Mutating a nanobody against an archaeal HK97 gp10 family phage protein

The target, an HK97 gp10 family phage protein from Archaea: MYNWEDRVFRYGRGKIMISAETFRDAYRIIKESARNGNYIYYSEVMDKLKRLGHRKINRGTIGGIVGEVSIMVANSTNPSVYPSAIVVKKNSIEPGKGFWGLDRGTNPPSMVPPDKRREALSEYQETVFSRVDEW

The starting nanobody, numbered sequentially along the chain: QVQLAESGGGLVQPGGSLRLSCSASGGYFGIYSMGWYRQAPGKQRELVASISPTPDGKTNYADSVKGRFTISRDNVEKRVYLEMNNLKPEDTAVYYCNAERLGVNYWGQGTQVTVSS

The predicted pose of the binder on its target:
């Protein structure tokens, strides 16, 4: 069981607090998709979180929300699993650019050179699905 | 690596219907683009239908089968299907299930579909 915490994100000159419950529910949404063998769009994660009553869910915040899920899971798995690898841009099986900024865990995406990212992404995504019972 | 097995082929009269099924084992089915190809004797293997691993499962069809054939996938059961309606003699071929990722292709052994009077 993960200990989710409130987090403050900075956007321009503003700050947005995202609740621990929002990260927990994002984790559950991504986990359900992984259990079913499915990628999930950022828009779908946003829609599900909004239906659960979470606020401040938009294109500006969703990347940080799913990234925090990955940080928590990556710190608790060995080798690390990064669930946000299966949260993908519309009409794509690729995550947003922020995925490649994740710098926690045993094999962080931030260490992958740009020319190796397509192959590495396949492995990150495969581990999300194959190890779904471990994270 | 993924392993694929087709079923559901057979002999059918023109205008008839068949449903092909392909089961997958090994690998993680949800990451693959899945498809059906066919090969008639003396001809090149050709794409019949494909379905994307994206959440909305975008499909593509050969012009010769549009409106008659429907591809679908079930990621939980690790299956891909081809519903074939209004079959014509020119649909006669061995049908192959395909999985593709990053240019690497995996193939089943094929199932014969014969459309004959």
């Amino acid at each position: 069981m993960y200990n989710w915490e409130d987090r403050v994100f900075r956007y321009g000159r503003g700050k947005i607090m995202i609740s621990a419950e929002t990260f927990r529910d994002a984790y559950r949404i991504i986990k359900e998709s992984a259990r079913n063998g499915n990628y999930i769009y950022y828009s779908e994660v946003m829609d599900k979180l909004k239906r659960l009553g979470h606020r401040k869910i938009n294109r500006g915040t969703i990347g940080g929300i799913v990234g925090e899920v990955s940080i928590m899971v990556a710190n608790s798995t060995n080798p690390s699993v990064y669930p946000s690898a299966i949260v993908v841009k519309k009409n794509s099986i690729e995550p947003g650019k922020g995925f490649w900024g994740l710098d926690r865990g045993t094999n962080p995406p931030s260490m992958v050179p740009p020319d190796k990212r397509r192959e590495a992404l396949s492995e990150y995504q495969e581990t999300v699905f194959s190890r779904v019972d471990e994270w | 690596q993924v392993q694929l097995a087709e079923s559901g082929g057979g002999l059918v009269q023109p205008g008839g219907s068949l449903r092909l099924s392909c089961s997958a084992s090994g690998g993680y089915f949800g990451i693959y683009s899945m498809g059906w190809y066919r090969q008639a004797p003396g001809k090149q293997r050709e794409l019949v239908a494909s379905i994307s691993p994206t959440p909305d499962g975008k499909t593509n069809y050969a012009d010769s089968v549009k409106g008659r054939f429907t591809i679908s996938r079930d990621n939980v059961e690790k299956r891909v299907y081809l519903e074939m309606n209004n079959l014509k003699p020119e649909d006669t071929a061995v049908y192959y299930c395909n999985a593709e990722r990053l240019g690497v292709n995996y193939w089943g052994q094929g199932t014969q579909v014969t459309v004959s009077s």

Every structure here, and every gain, loss or lack of change in binding, is a computed estimate rather than a measurement.

What happens when the starting nanobody, the first reference, receives P55H in CDR2?

Prediction: P55H diminishes binding. The proline lies against the target's Y39, I40, Y41 and V88, whereas the histidine variant cannot be placed on the target with confidence. A compact ring that also stiffens the loop may suit this largely hydrophobic patch better than a bigger, polar one. P55 stays.

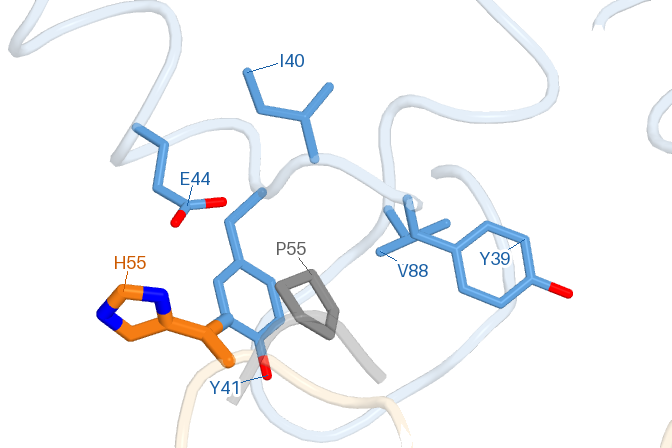
P55H beside target Y39, I40, Y41 and V88, with the old side chain in gray, the new one in orange and target residues in blue. Each close-up shows one of several predicted models, with close polar atoms joined by dashes; the text counts only contacts that most of the models share.

How does Y28I, in CDR1, affect the interaction?

Prediction: The modelled interaction gets stronger. Isoleucine rests on the target's F129 and S130, as tyrosine did, so the site evidently needs neither an aromatic ring nor a hydroxyl. Elsewhere, the binder's R101 gains a salt bridge to target E126, suggesting that the smaller side chain lets the loops settle differently. This variant becomes the reference.

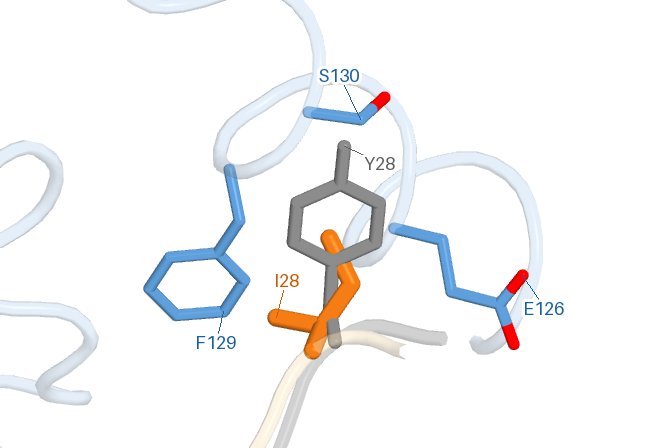
Y28I with target E126, F129 and S130.

What comes of combining G30S in CDR1 with L102F in CDR3?

Prediction: The pair greatly boosts binding. Glycine only grazed the target's G37 and Y39, while serine hydrogen-bonds to the G37 backbone and sits against G37 and F129. Phenylalanine keeps leucine's contact with target R118 and also reaches I93. The binder's I31 and N75 gain packing against target Y39 and G37, respectively, although R101 loses its salt bridge. Both new side chains seem to fill unused space, but this variant cannot divide the credit. Both join Y28I in the reference.

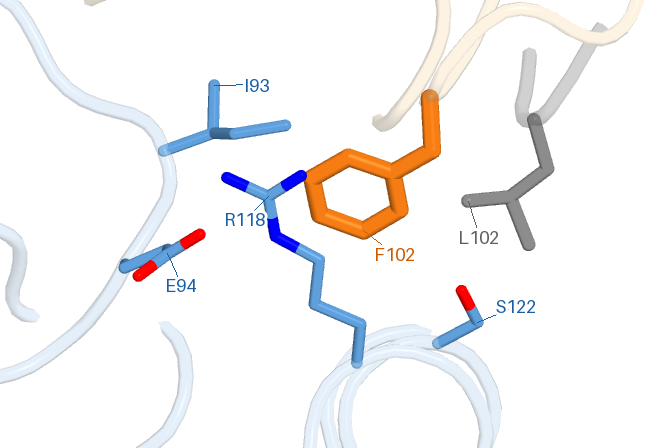
L102F with target I93, E94, R118 and S122.

What if F102L restores the leucine while S30 remains?

Prediction: This variant binds worse. Leucine touches the target's R118 and E119 but misses I93, and target Y39 loses both its packing with binder I31 and its hydrogen bond with binder R101. The reversal shows that phenylalanine contributes in its own right, probably because its broad ring spans I93 and R118. F102 is kept.

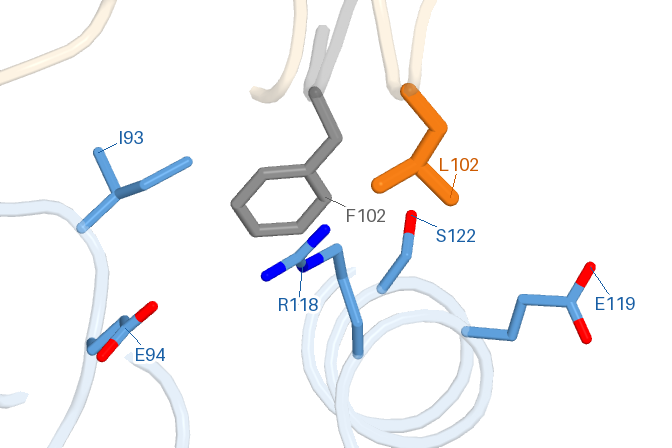
F102L with target I93, E94, R118, E119 and S122.

How does R101N, in CDR3, compare with the reference?

Prediction: The calculation strongly disfavors it. Arginine hydrogen-bonds to the target's Y39, S122 and Q125, tying a loop to a helix. Asparagine keeps only the bond to S122. It is polar too, but uncharged and apparently too short to serve the whole site, and the reference retains R101.

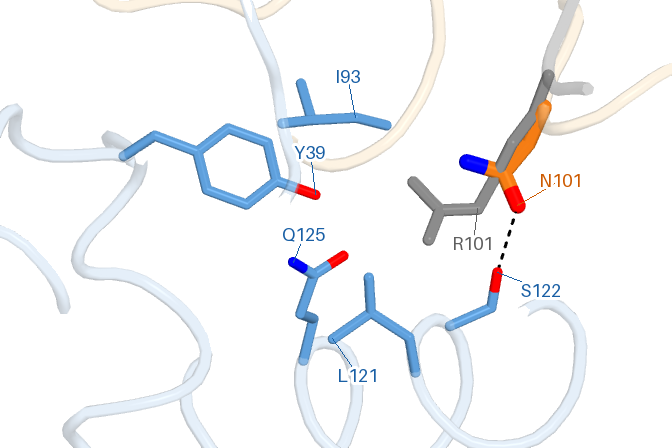
R101N with target Y39, I93, S122 and Q125.

What do the neighboring CDR1 mutations S30I/I31G do?

Prediction: Together they sharply diminish binding. I30 touches the target's G37, Y39 and F129 but lacks the hydroxyl that bonded to the G37 backbone. G31 gives up isoleucine's packing against Y39, E126 and F129, and only brushes Y39 and I93. The binder's I28 and P53 lose contacts as well. The missing hydrogen bond and the vacated space could both matter, and neither mutation is adopted.

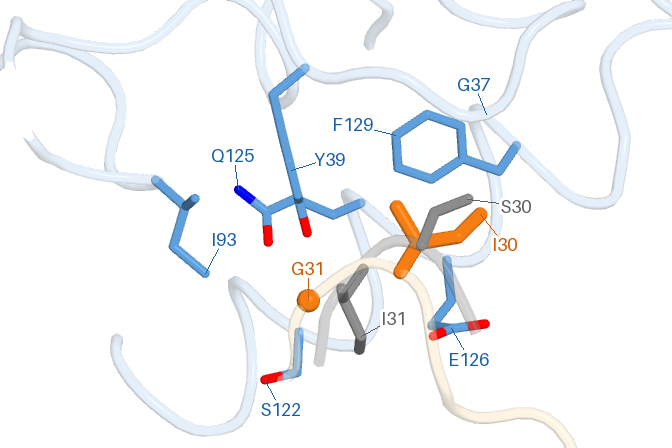
S30I/I31G with target G37, Y39, E126 and F129.

What is the effect of I31Y in CDR1 together with K58Y in CDR2?

Prediction: The modelled interaction gets much weaker. Y31 leaves the target's Y39 and F129 to lie along S122, Q125 and E126, bonding to the backbone of S122 and E126. Y58 preserves lysine's hydrogen bond to target N91. Meanwhile the binder's P53 and R101 both lose their hold on Y39. The bulky ring at 31 may disturb that cluster, though K58Y could share the blame. The reference stands.

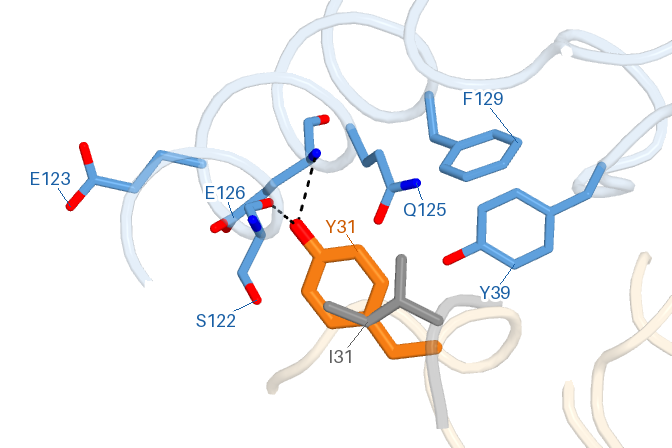
I31Y with target Y39, S122, Q125, E126 and F129.

How does the nanobody fare with I31T/R101Y?

Prediction: It binds far worse. Threonine still touches the target's Y39 but no longer E126 or F129. Tyrosine leans on target I93 and S122 without making any of arginine's hydrogen bonds. Hydrophobic coverage and polar anchoring shrink together, so the loss cannot be assigned to either alone. Both mutations are dropped.

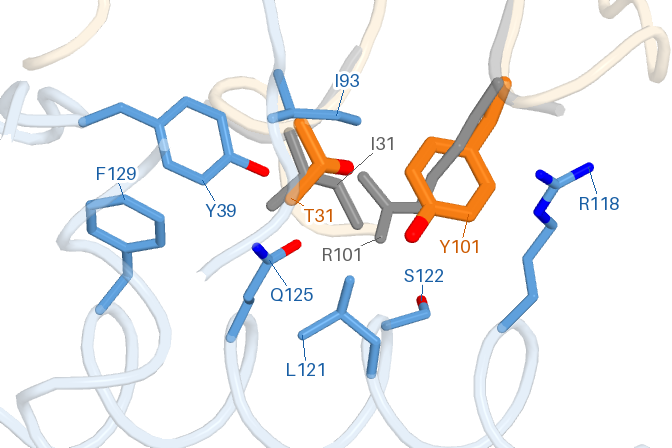
I31T/R101Y with target Y39, I93, S122, Q125 and F129.

What follows from P55K in CDR2 plus F102Y in CDR3?

Prediction: This combination is heavily disfavored. No reliable binding arrangement emerges, so nothing can be said about what replaces proline's contacts with target Y39, I40 and Y41, or phenylalanine's with I93 and R118. A flexible, charged lysine is a plausible misfit where histidine also fared poorly, but it is not tested alone. The reference is unchanged.

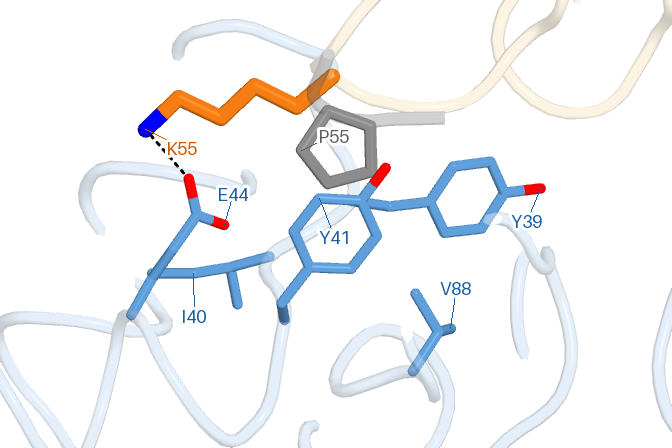
P55K with target Y39, I40, Y41 and V88.

What does R101F do by itself?

Prediction: Binding is greatly diminished. Phenylalanine settles against the target's I93 and S122, and the binder's I31 and F102 pick up contacts with target S122 and E94, respectively. Yet the ring cannot supply arginine's hydrogen bonds to Y39, S122 and Q125. Extra packing appears to be a poor exchange for that network, and R101 remains.

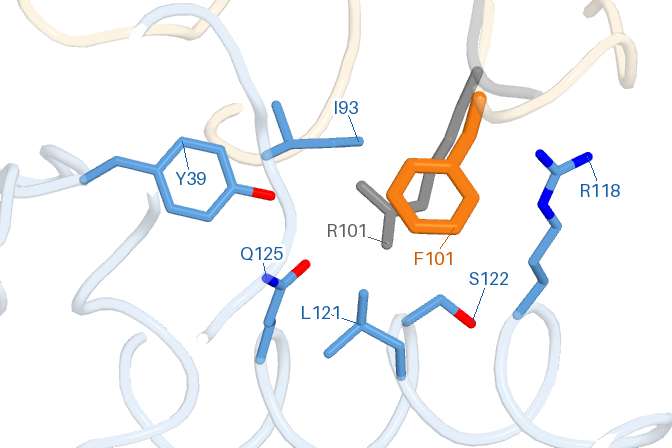
R101F with target Y39, I93, S122 and Q125.

What happens when D56L, in CDR2, accompanies R101N?

Prediction: The variant binds much worse, and its position on the target is uncertain. In the reference, D56 both touches and hydrogen-bonds to target Y41, a bond that leucine's side chain cannot make. Since R101N is already very costly alone, the effect of D56L is unresolved. Neither is carried forward.

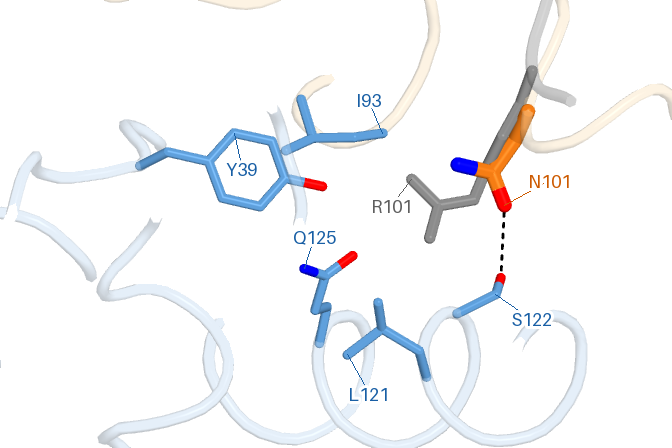
R101N with target Y39, I93, S122 and Q125.

How is I28E/R101Y received?

Prediction: The calculation strongly disfavors this pair and finds no dependable fit to the target. The reference's I28 lies against target E126, F129 and S130, so a glutamate there might be repelled by E126. However, losing the hydrogen bonds of the binder's R101 could be explanation enough. The reference keeps both residues.

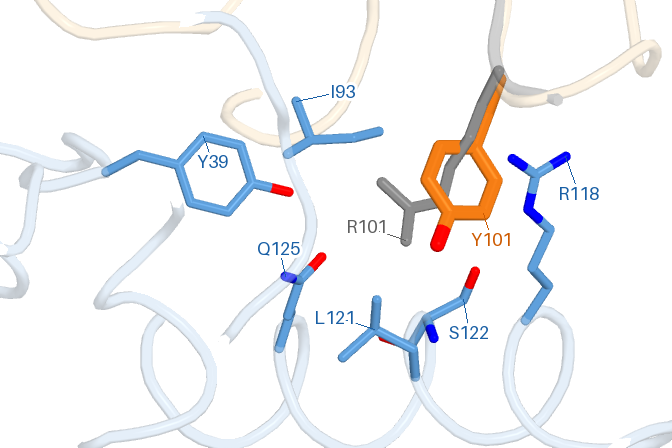
R101Y, in the variant overlaid on the reference's pose, with target Y39, I93, S122 and Q125.

What about I28Q alone?

Prediction: Binding is essentially unchanged. Glutamine keeps the contacts with target E126 and F129 and gives up S130, while its backbone forms a hydrogen bond to E126. Position 28 thus seems to tolerate a neutral polar side chain that can still lie along the helix. With no clear gain, I28 stays.

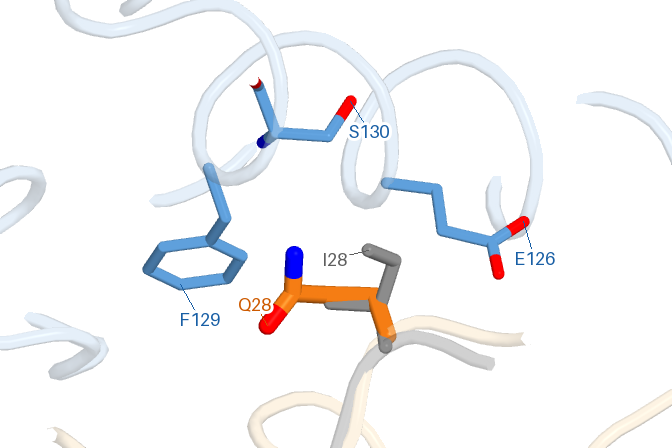
I28Q with target E126, F129 and S130.

What results from K58L/R101T?

Prediction: The modelled interaction weakens sharply. Leucine loses lysine's hydrogen bond to target N91 and scarcely reaches that residue. Threonine makes no consistent contact with the target, although the binder's F102 now touches target S122. The short side chain at 101 fits the earlier losses there, leaving the cost of K58L unknown. Both are set aside.

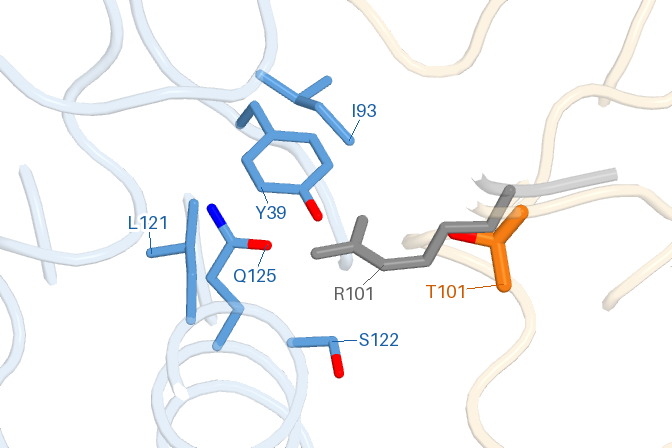
R101T with target Y39, I93, S122 and Q125.

How does I28L/F102Y measure up?

Prediction: It binds about as well as the reference. Leucine holds on to the target's E126 and F129, though not S130. Tyrosine preserves the ring's contacts with I93 and R118, and adds packing and a hydrogen bond with E94. Both conservative changes seem tolerated, unless their effects cancel, and the new bond brings no evident net benefit. The reference is retained.

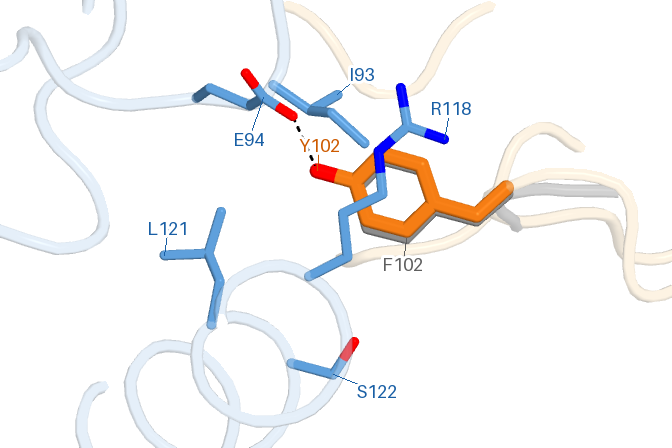
F102Y with target I93, E94 and R118.

What is the outcome of S30Y/R101Y?

Prediction: These mutations diminish binding substantially. Y30 covers the target's G37, Y39 and F129 but lacks serine's bond to the G37 backbone. Y101 rests on target R118, without arginine's hydrogen bonds. CDR1 also appears to shift, with binder I28 leaving target F129 and S130, and binder I31 leaving Y39. Either large ring could be responsible, and neither is kept.

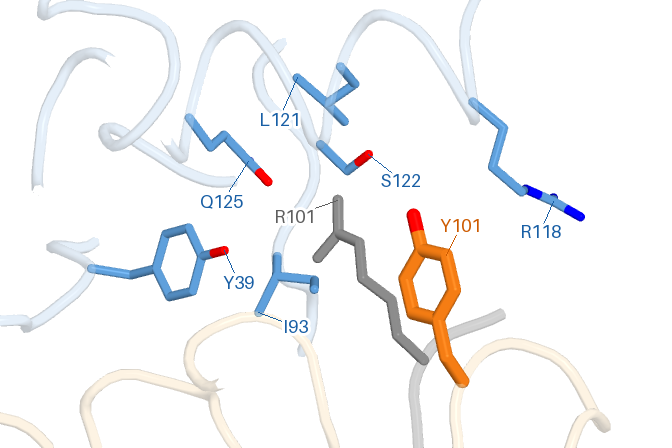
R101Y with target Y39, R118, S122 and Q125.

What does P55I/R101M do to the complex?

Prediction: It is strongly disfavored, and the modelled placement is too uncertain for contacts to be read. Isoleucine is hydrophobic but lacks the backbone constraint of the proline beside target Y39, I40 and Y41. Methionine is long but cannot donate arginine's hydrogen bonds. Either shortcoming might explain the result, and the reference stays as it is.

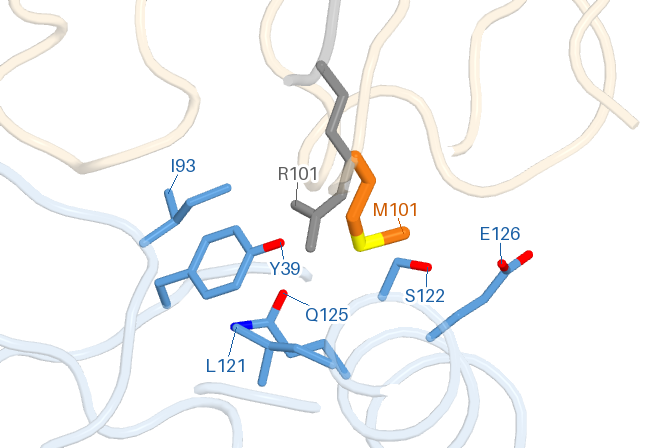
R101M with target Y39, I93, S122 and Q125.

What happens with D56E/R101K, which preserves both charges?

Prediction: The variant binds worse. Glutamate still touches and hydrogen-bonds to target Y41, and lysine bonds to Y39, S122 and Q125 while adding a contact with I93. The contacts do not explain the decline, which may reflect subtler geometry at either position. Neither mutation is adopted.

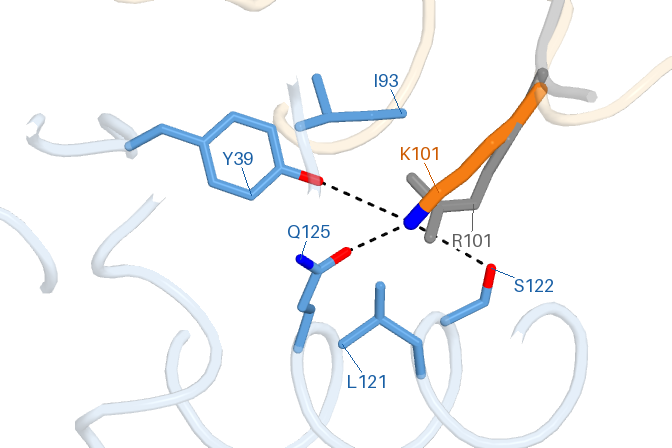
R101K with target Y39, I93, S122 and Q125.

The best design overall carries Y28I/G30S/L102F and is predicted to bind far better than the starting nanobody, with a confidently modelled interface.

Its sequence: QVQLAESGGGLVQPGGSLRLSCSASGGIFSIYSMGWYRQAPGKQRELVASISPTPDGKTNYADSVKGRFTISRDNVEKRVYLEMNNLKPEDTAVYYCNAERFGVNYWGQGTQVTVSS

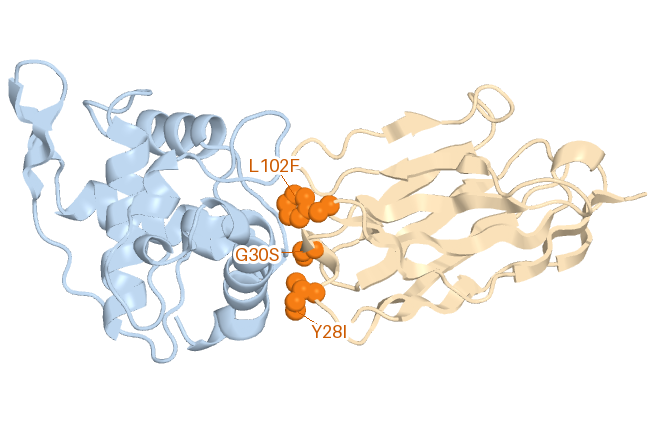
The whole final complex, with the target in pale blue, the binder in pale orange and the side chains that differ from the start as orange spheres.

What does this target want from a binder?

In CDR3, the predictions favor arginine at 101, a long, charged hydrogen-bond donor linking target Y39, S122 and Q125. Short or aromatic replacements are best avoided, and the variant containing lysine loses less but still falls short. At 102 they favor an aromatic ring across target I93 and R118 over leucine.

In CDR1, they favor isoleucine over tyrosine at 28, beside target E126 and F129, with glutamine and probably leucine comparable. They also favor a small serine at 30 bonding to the target's G37 backbone, and isoleucine at 31 between Y39 and F129. Variants with bulkier residues at 30, or smaller or larger ones at 31, are disfavored, though always with a second mutation present.

In CDR2, they favor keeping proline at 55 against target Y39, I40 and Y41. Less certainly, they support D56 and K58 as hydrogen-bond partners for target Y41 and N91. The binder's P53, T54, N75 and V76 also touch the target but are never varied. Throughout, the predictions favor added packing that leaves the existing hydrogen bonds and the contacts around target Y39 intact.